# Side-chain replacements in a minibinder against a GNAT acetyltransferase

The target was a GNAT-family acetyltransferase from Gammaproteobacteria, or possibly one domain of it.

Target sequence: MNLEYRRATEQDYYFAFNLKKSAEYGPINAIFGWDEVLQQQMHAEEWAVGKPMLICIDGIAVGSYKIEINAGHIHFCRFFLLPEHQGRGIGSKVLNQLITLAKEKQLPCKLSHLQGNRVGELYARFGFVIDDCDSQFVYMSRQ

Starting binder, 65 residues: MKKKLFLTDKDKMILYHLAHYAEQFSEAVSAGDEELAEEKLAKLISFIDKNADYFVKFYKRVLSQ

Co-folded model of the target and the binder:
Amino acid sequence: MNLEYRRATEQDYYFAFNLKKSAEYGPINAIFGWDEVLQQQMHAEEWAVGKPMLICIDGIAVGSYKIEINAGHIHFCRFFLLPEHQGRGIGSKVLNQLITLAKEKQLPCKLSHLQGNRVGELYARFGFVIDDCDSQFVYMSRQ
Amino acid sequence: MKKKLFLTDKDKMILYHLAHYAEQFSEAVSAGDEELAEEKLAKLISFIDKNADYFVKFYKRVLSQ
Repeated sequence: MNLEYRRATEQDYYFAFNLKKSAEYGPINAIFGWDEVLQQQMHAEEWAVGKPMLICIDGIAVGSYKIEINAGHIHFCRFFLLPEHQGRGIGSKVLNQLITLAKEKQLPCKLSHLQGNRVGELYARFGFVIDDCDSQFVYMSRQ
Repeated sequence: MKKKLFLTDKDKMILYHLAHYAEQFSEAVSAGDEELAEEKLAKLISFIDKNADYFVKFYKRVLSQ
């Protein structure tokens, strides 16, 4: 397995939306109701702010993540993997890169995830703790 | 001295849905489609009601900044 990371380009726009939908359709639909037009608009706005990193196996994109460096913290978001690539340690390798970057920048990491998303277990194993939560979101940080 | 409003991921999710439902209502009104406008208004009100606690907390957070 040859795991590589690359910055998304405009050619990856459609793949990135389909990846988001694959990962988030269930939780978003259960909490808010899935509105395709709205989700496309949100994707376009997030894309204009900054493109994600793509997670590639043997040159083929299988996931994404996004790291935003803010004044007092690093925000980790848009972390998705196609279902057939989950459970293979890929998420652990991505989080190790995030933690290494956080050490280099001397900044804490912050993230959130929708309720019902099992990704929170992975975050907890990497030292993220819950700062707050509600019926829809869980907010976590790592010092 | 300029202070920016900080928005969490939940803030963005809720506010984008709110704006979307409000726009759907406005478009139905502009089109003169009274039945559709009633439908869109009901959906907007339902969304506000479902998330009422969030909007109260958000308003208080904005005032404290």

The target site combined a hydrophobic helical patch (Ile28, Phe32, Leu38, Met42) with a more polar region of strands and loop (His75, Ser112, Asp134, Gln136). The binder met it mainly through its first helix.

Nothing was measured in a lab: all structures and outcomes were computed. Each design was made from and compared with the best so far, called the reference, and its replacements were carried forward only if it did better.

## Asp9→Asn and Tyr16→Ile

The predicted interface with Asp9→Asn and Tyr16→Ile was likely worse than that of the reference. On the first helix, Asp9 had hydrogen-bonded to target His75 and Ser112, while Tyr16 had contacted target Met42 and Glu45. No reliable binding position emerged, and the two effects could not be separated.

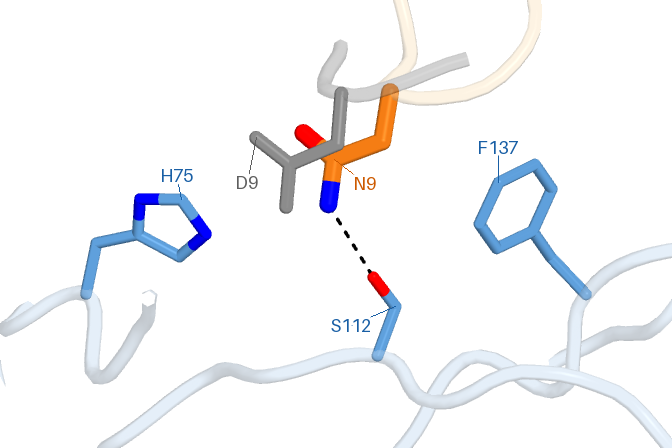
Asp9→Asn (old side chain gray, new orange) with target His75, Ser112 and Phe137 (blue). The close-ups each come from a single predicted structure, whose polar contacts are dashed; some don't hold up in repeat predictions, and the text doesn't count them.

## Lys50→Arg

Relative to the reference, Lys50→Arg made the modelled interaction neither stronger nor weaker. This second-helix lysine had hydrogen-bonded to the backbone of target Ile31, whereas arginine only grazed target Phe32. Binder Asp9 also lost its bond to target His75.

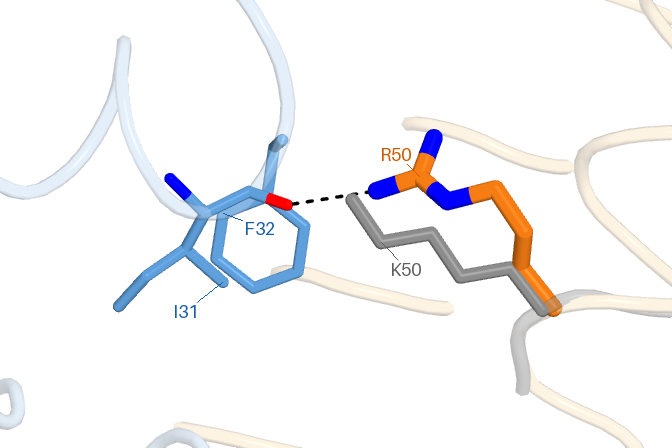
Lys50→Arg with target Ile31 and Phe32.

## Lys10→Val

Lys10→Val seemed neutral for predicted binding. The first helix gave up a salt bridge to target Asp134 and a hydrogen bond to Gln136. The binder shifted, and valine settled against target Phe137 and Tyr139, so nonpolar packing may have compensated.

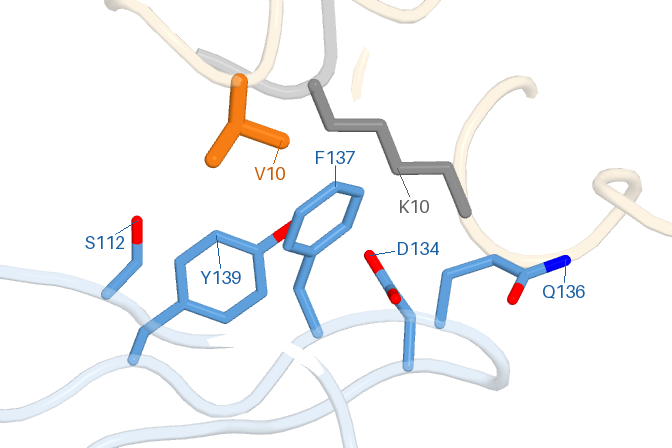
Lys10→Val with target Asp134, Gln136, Phe137 and Tyr139.

## Ile14→His

With Ile14→His, the computed interface was likely poorer than the reference's. Isoleucine had rested on target Phe32 from the first helix, and the new design could not be placed confidently. A wider, polar ring probably suited this hydrophobic spot less well.

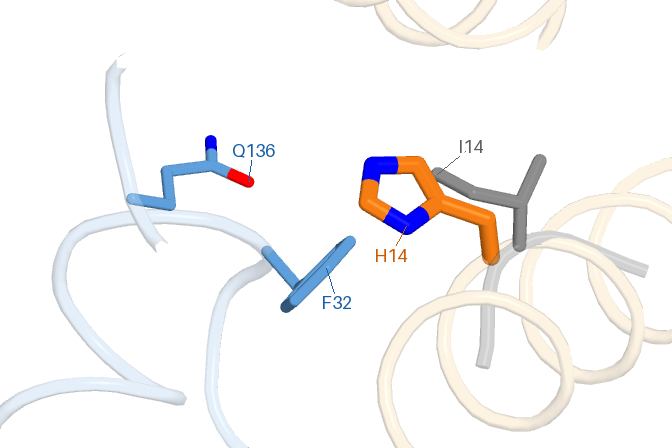
Ile14→His with target Phe32 and Gln136.

## Met13→Asp and Ile14→Thr

Together, Met13→Asp and Ile14→Thr left the predicted interaction about as strong as in the reference. Methionine had lain against target Ile28, Phe32 and Met42. In a shifted pose, aspartate formed a salt bridge with target Arg78, perhaps offsetting repulsion from the target's nearby Glu24 and Glu46. Threonine, branched like isoleucine, still touched Phe32.

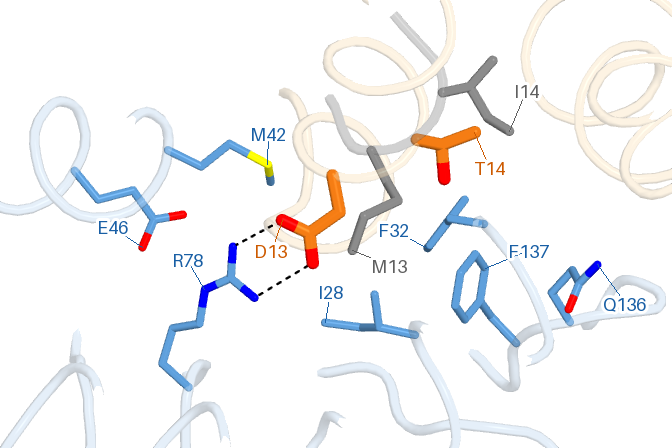
Met13→Asp and Ile14→Thr with target Ile28, Phe32, Met42, Glu46 and Arg78.

## Asp9→Asn

Alone, Asp9→Asn seemed to hurt predicted binding. Aspartate had bonded to target His75 and Ser112, but asparagine gave no dependable pose. Because the two are similar in size, the negative charge or the paired acceptor oxygens probably mattered.

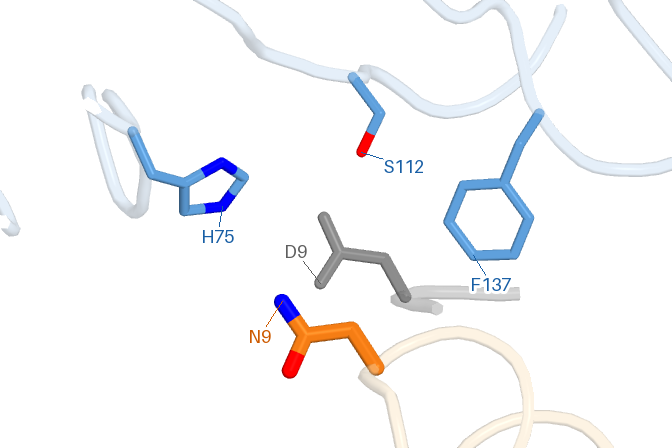
Asp9→Asn with target His75, Ser112 and Phe137.

## Lys50→Ile

The modelled interface for Lys50→Ile was likely equal to the reference's. Isoleucine's side chain could not bond to the backbone of target Ile31 and found no lasting partner, suggesting that this bond contributed little.

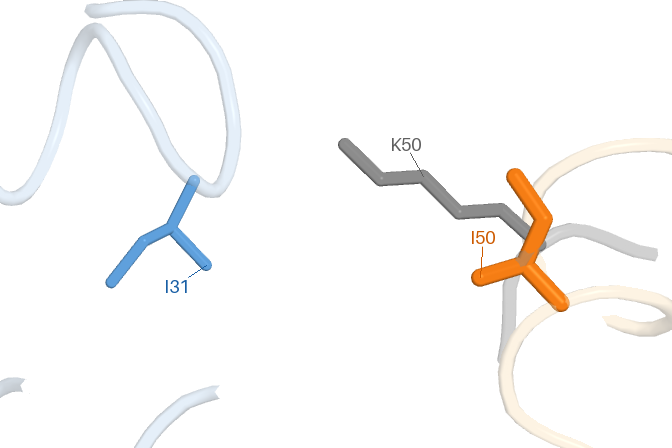
Lys50→Ile with target Ile31.

## Met13→Asn and Lys50→Ile

Compared with the reference, Met13→Asn with Lys50→Ile weakened the predicted interaction, leaving the pose uncertain. Since Lys50→Ile alone had been neutral, Met13→Asn was the likelier cause. Asparagine may have sacrificed methionine's packing against target Ile28, Phe32 and Met42 without gaining the salt bridge available to aspartate.

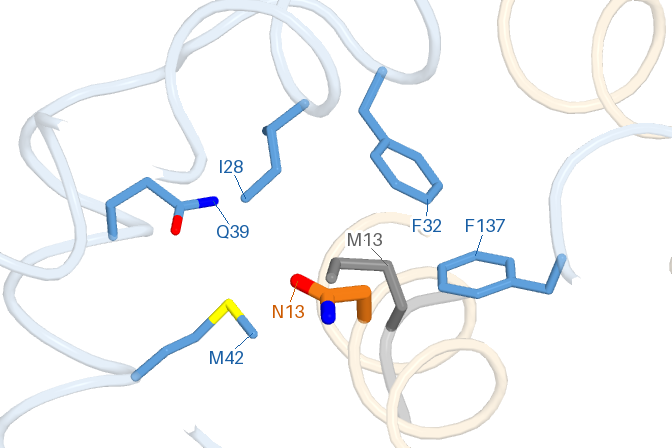
Met13→Asn with target Ile28, Phe32 and Met42.

## Phe6→Ala

Phe6→Ala appeared not to change computed binding. From the loop before the first helix, phenylalanine had leaned on target His73. Alanine made no persistent contact, so that ring pairing looked dispensable.

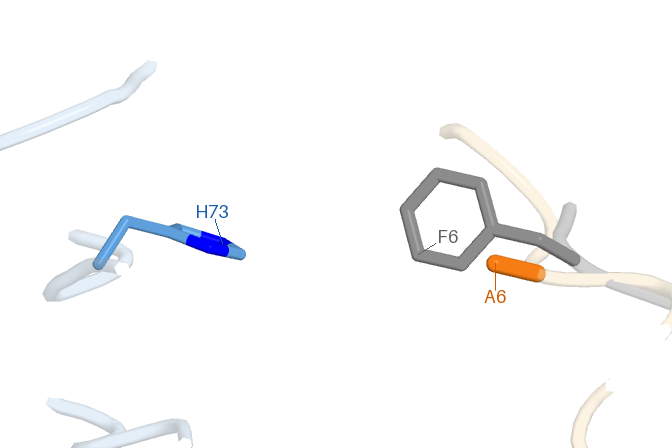
Phe6→Ala with target His73.

## Asp9→Val and Tyr21→Phe

The predicted interface for Asp9→Val with Tyr21→Phe likely fell below the reference's, and no clear pose emerged. Valine could not reproduce aspartate's bonds to target His75 and Ser112, whereas binder Tyr21 had merely brushed target Phe32. Losing Asp9 was a plausible cause, although neither replacement was tested alone.

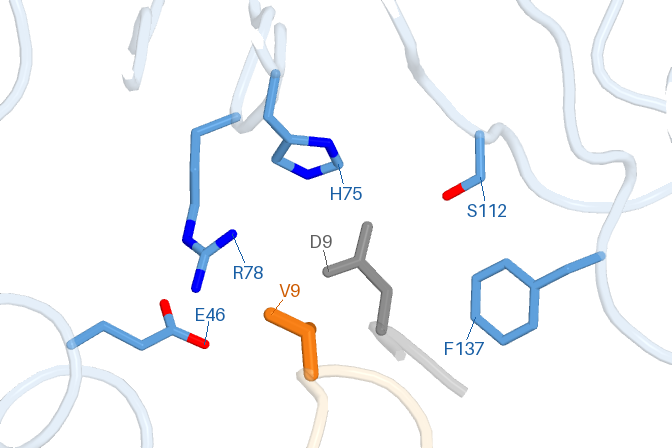
Asp9→Val with target His75, Arg78 and Ser112.

## His17→Asn

His17→Asn made the modelled interaction weaker than in the reference. Midway along the first helix, histidine had lain against target Phe32 and Leu38. The new pose was unresolved, but asparagine was probably too short and polar to cover those side chains.

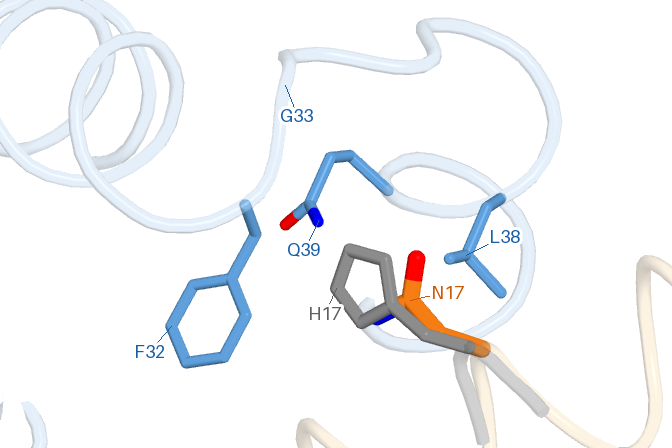
His17→Asn with target Phe32 and Leu38.

## Lys10→Leu

Lys10→Leu seemed neither to help nor to hurt predicted binding. Leucine traded the salt bridge with target Asp134 for packing against Ser112 and Phe137. As the binder moved, its Asp9 paired with target Arg78, possibly balancing the loss.

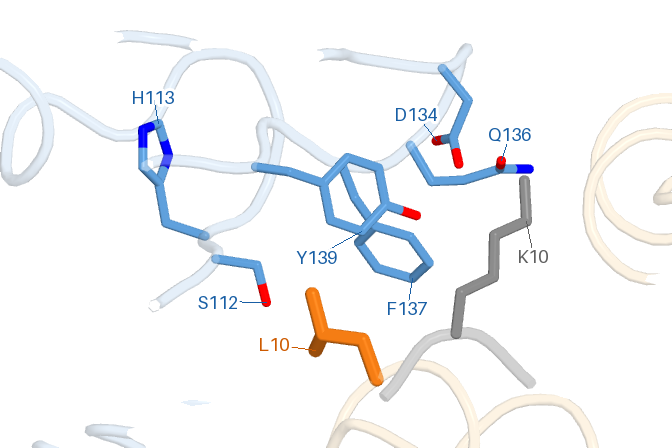
Lys10→Leu with target Ser112, Asp134 and Phe137.

## His17→Met

The computed interface for His17→Met was likely better than the reference's. Methionine touched the same target residues, Phe32 and Leu38, and its flexible, nonpolar chain probably fitted them better than histidine or asparagine. Elsewhere, binder Thr8 and the backbone of Lys10 gained hydrogen bonds to target Tyr139. This design became the reference.

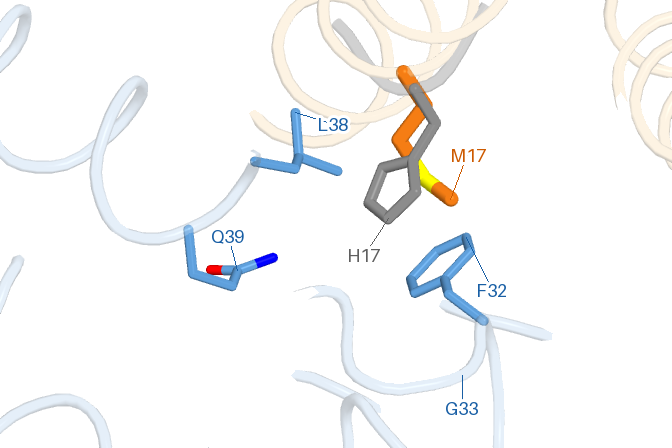
His17→Met with target Phe32 and Leu38.

## Thr8→His

Relative to the new reference, Thr8→His made the predicted interaction far weaker. Threonine, in the loop just before the first helix, had packed against and hydrogen-bonded to target Tyr139. Histidine may have crowded that spot or disturbed the start of the helix, but no trustworthy pose was available to tell.

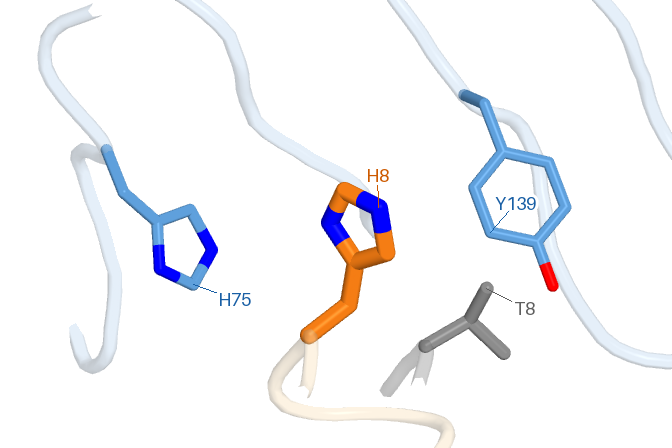
Thr8→His with target His75 and Tyr139.

## Tyr21→Ile

Tyr21→Ile looked neutral for modelled binding. This first-helix tyrosine had only skimmed target Asp35, and isoleucine made no stable contact. Binder Thr8 and Asp9 lost their bonds to target Tyr139 and His75, respectively, at no evident cost.

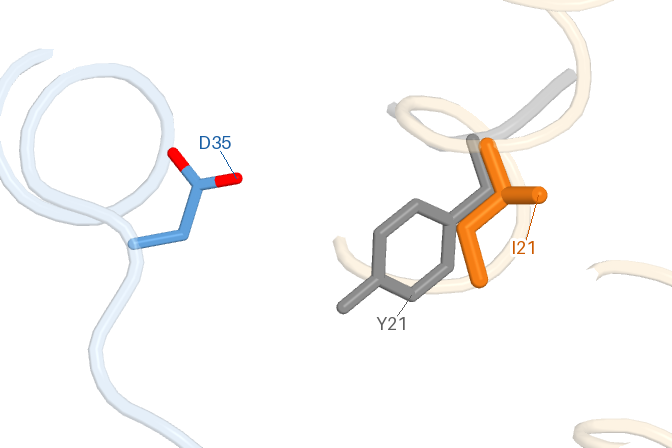
Tyr21→Ile with target Asp35.

## Ile14→Val

With Ile14→Val, the predicted interface likely matched the reference's. Valine still reached target Phe32, so a smaller branched side chain apparently sufficed, even though binder His20 lost its hydrogen bond to target Asp35.

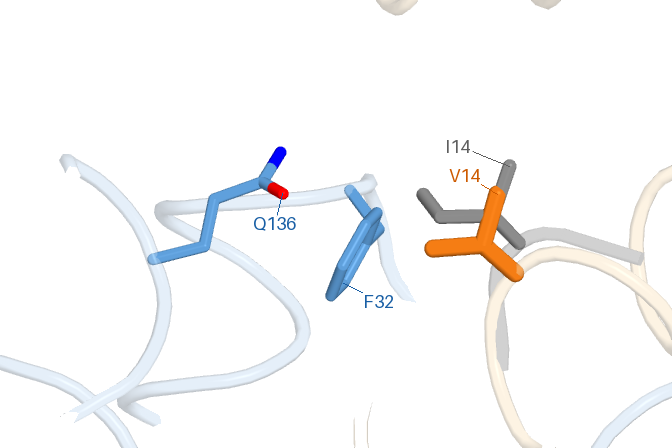
Ile14→Val with target Phe32 and Gln136.

## His20→Phe

His20→Phe strengthened the computed interaction relative to the reference. This first-helix histidine had hydrogen-bonded to target Asp35 and Gln41 while touching Val37 and Leu38. Phenylalanine lay against Val37, Leu38 and Gln41, suggesting that nonpolar coverage was worth more here than those bonds. Binder Tyr21 also reached target Leu38, and binder Lys43 formed a salt bridge with target Asp35. Phe20 joined Met17 in the reference.

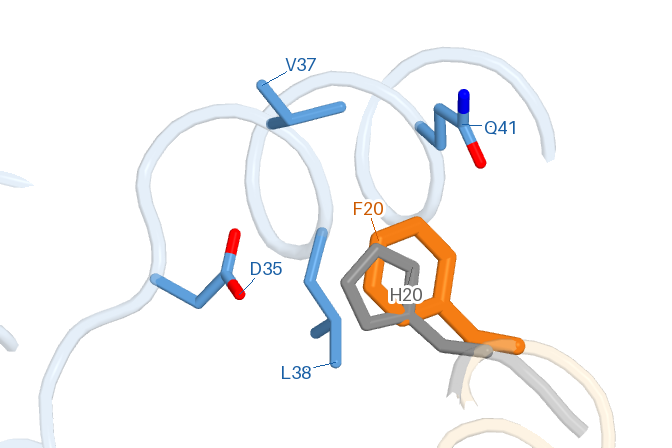
His20→Phe with target Asp35, Val37, Leu38 and Gln41.

## Tyr16→Phe and Asn51→Glu

Tyr16→Phe with Asn51→Glu seemed to help predicted binding. Without its hydroxyl, the ring exchanged target Glu45 for the hydrophobic Leu38 while keeping Gln41 and Met42. On the second helix, glutamate retained asparagine's hydrogen bond to target Gln136. Binder Lys50 regained its bond to target Ile31, while the bonds to target Tyr139 disappeared. Neither replacement could be credited alone, and both entered the reference.

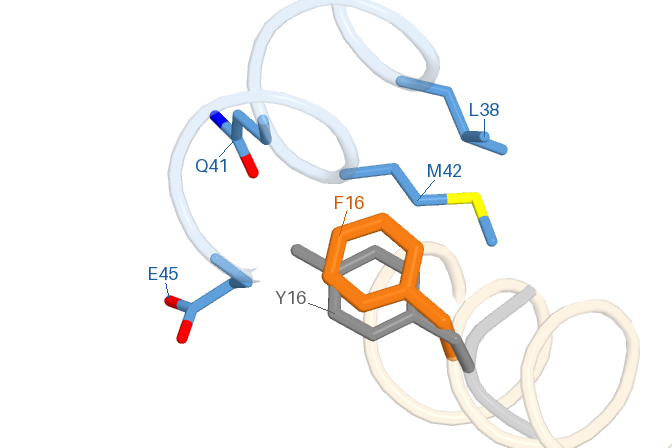
Tyr16→Phe with target Leu38, Gln41, Met42 and Glu45.

## Phe16→Ile

The modelled interface for Phe16→Ile was likely worse than the reference's. Phenylalanine had spanned target Leu38, Gln41 and Met42, but isoleucine reached only Met42. Hydrophobicity alone seemed insufficient without the breadth of a ring.

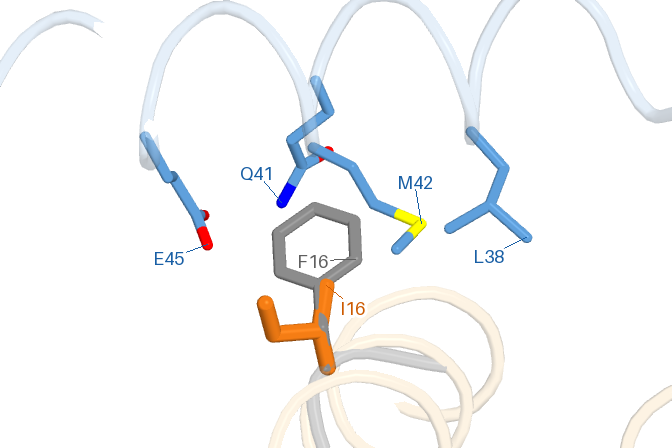
Phe16→Ile with target Leu38, Gln41 and Met42.

## What this target wanted from a binder

The best design carried Tyr16→Phe, His17→Met, His20→Phe and Asn51→Glu. Its interface was modelled with confidence and predicted to be far better than the starting one.

Final sequence: MKKKLFLTDKDKMILFMLAFYAEQFSEAVSAGDEELAEEKLAKLISFIDKEADYFVKFYKRVLSQ

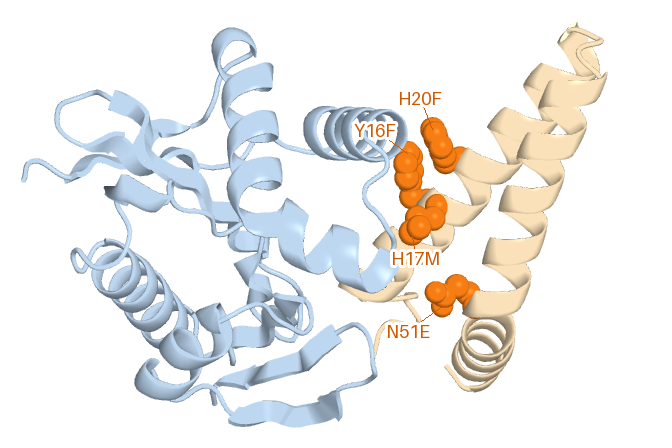
The final complex, with the target pale blue, the binder pale orange and the changed side chains as orange spheres.

The predictions favored a nonpolar face on the binder's first helix, gathered around target Phe32, Leu38 and Met42. That meant an aromatic ring at binder position 16, methionine at 17, phenylalanine at 20 and a compact branched residue at 14. Methionine suited position 13, although aspartate was tolerated alongside Thr14 in a shifted pose. At the polar end, the predictions favored keeping binder Thr8 beside target Tyr139 and binder Asp9 beside target Ser112 and His75.

Binder positions 6, 10, 21 and 50 tolerated the single replacements tried, even where a salt bridge or hydrogen bond was lost. The choices predicted to weaken binding were histidine at 14 and especially at 8, an uncharged residue at 9, isoleucine at 16, and asparagine at 17 and probably at 13.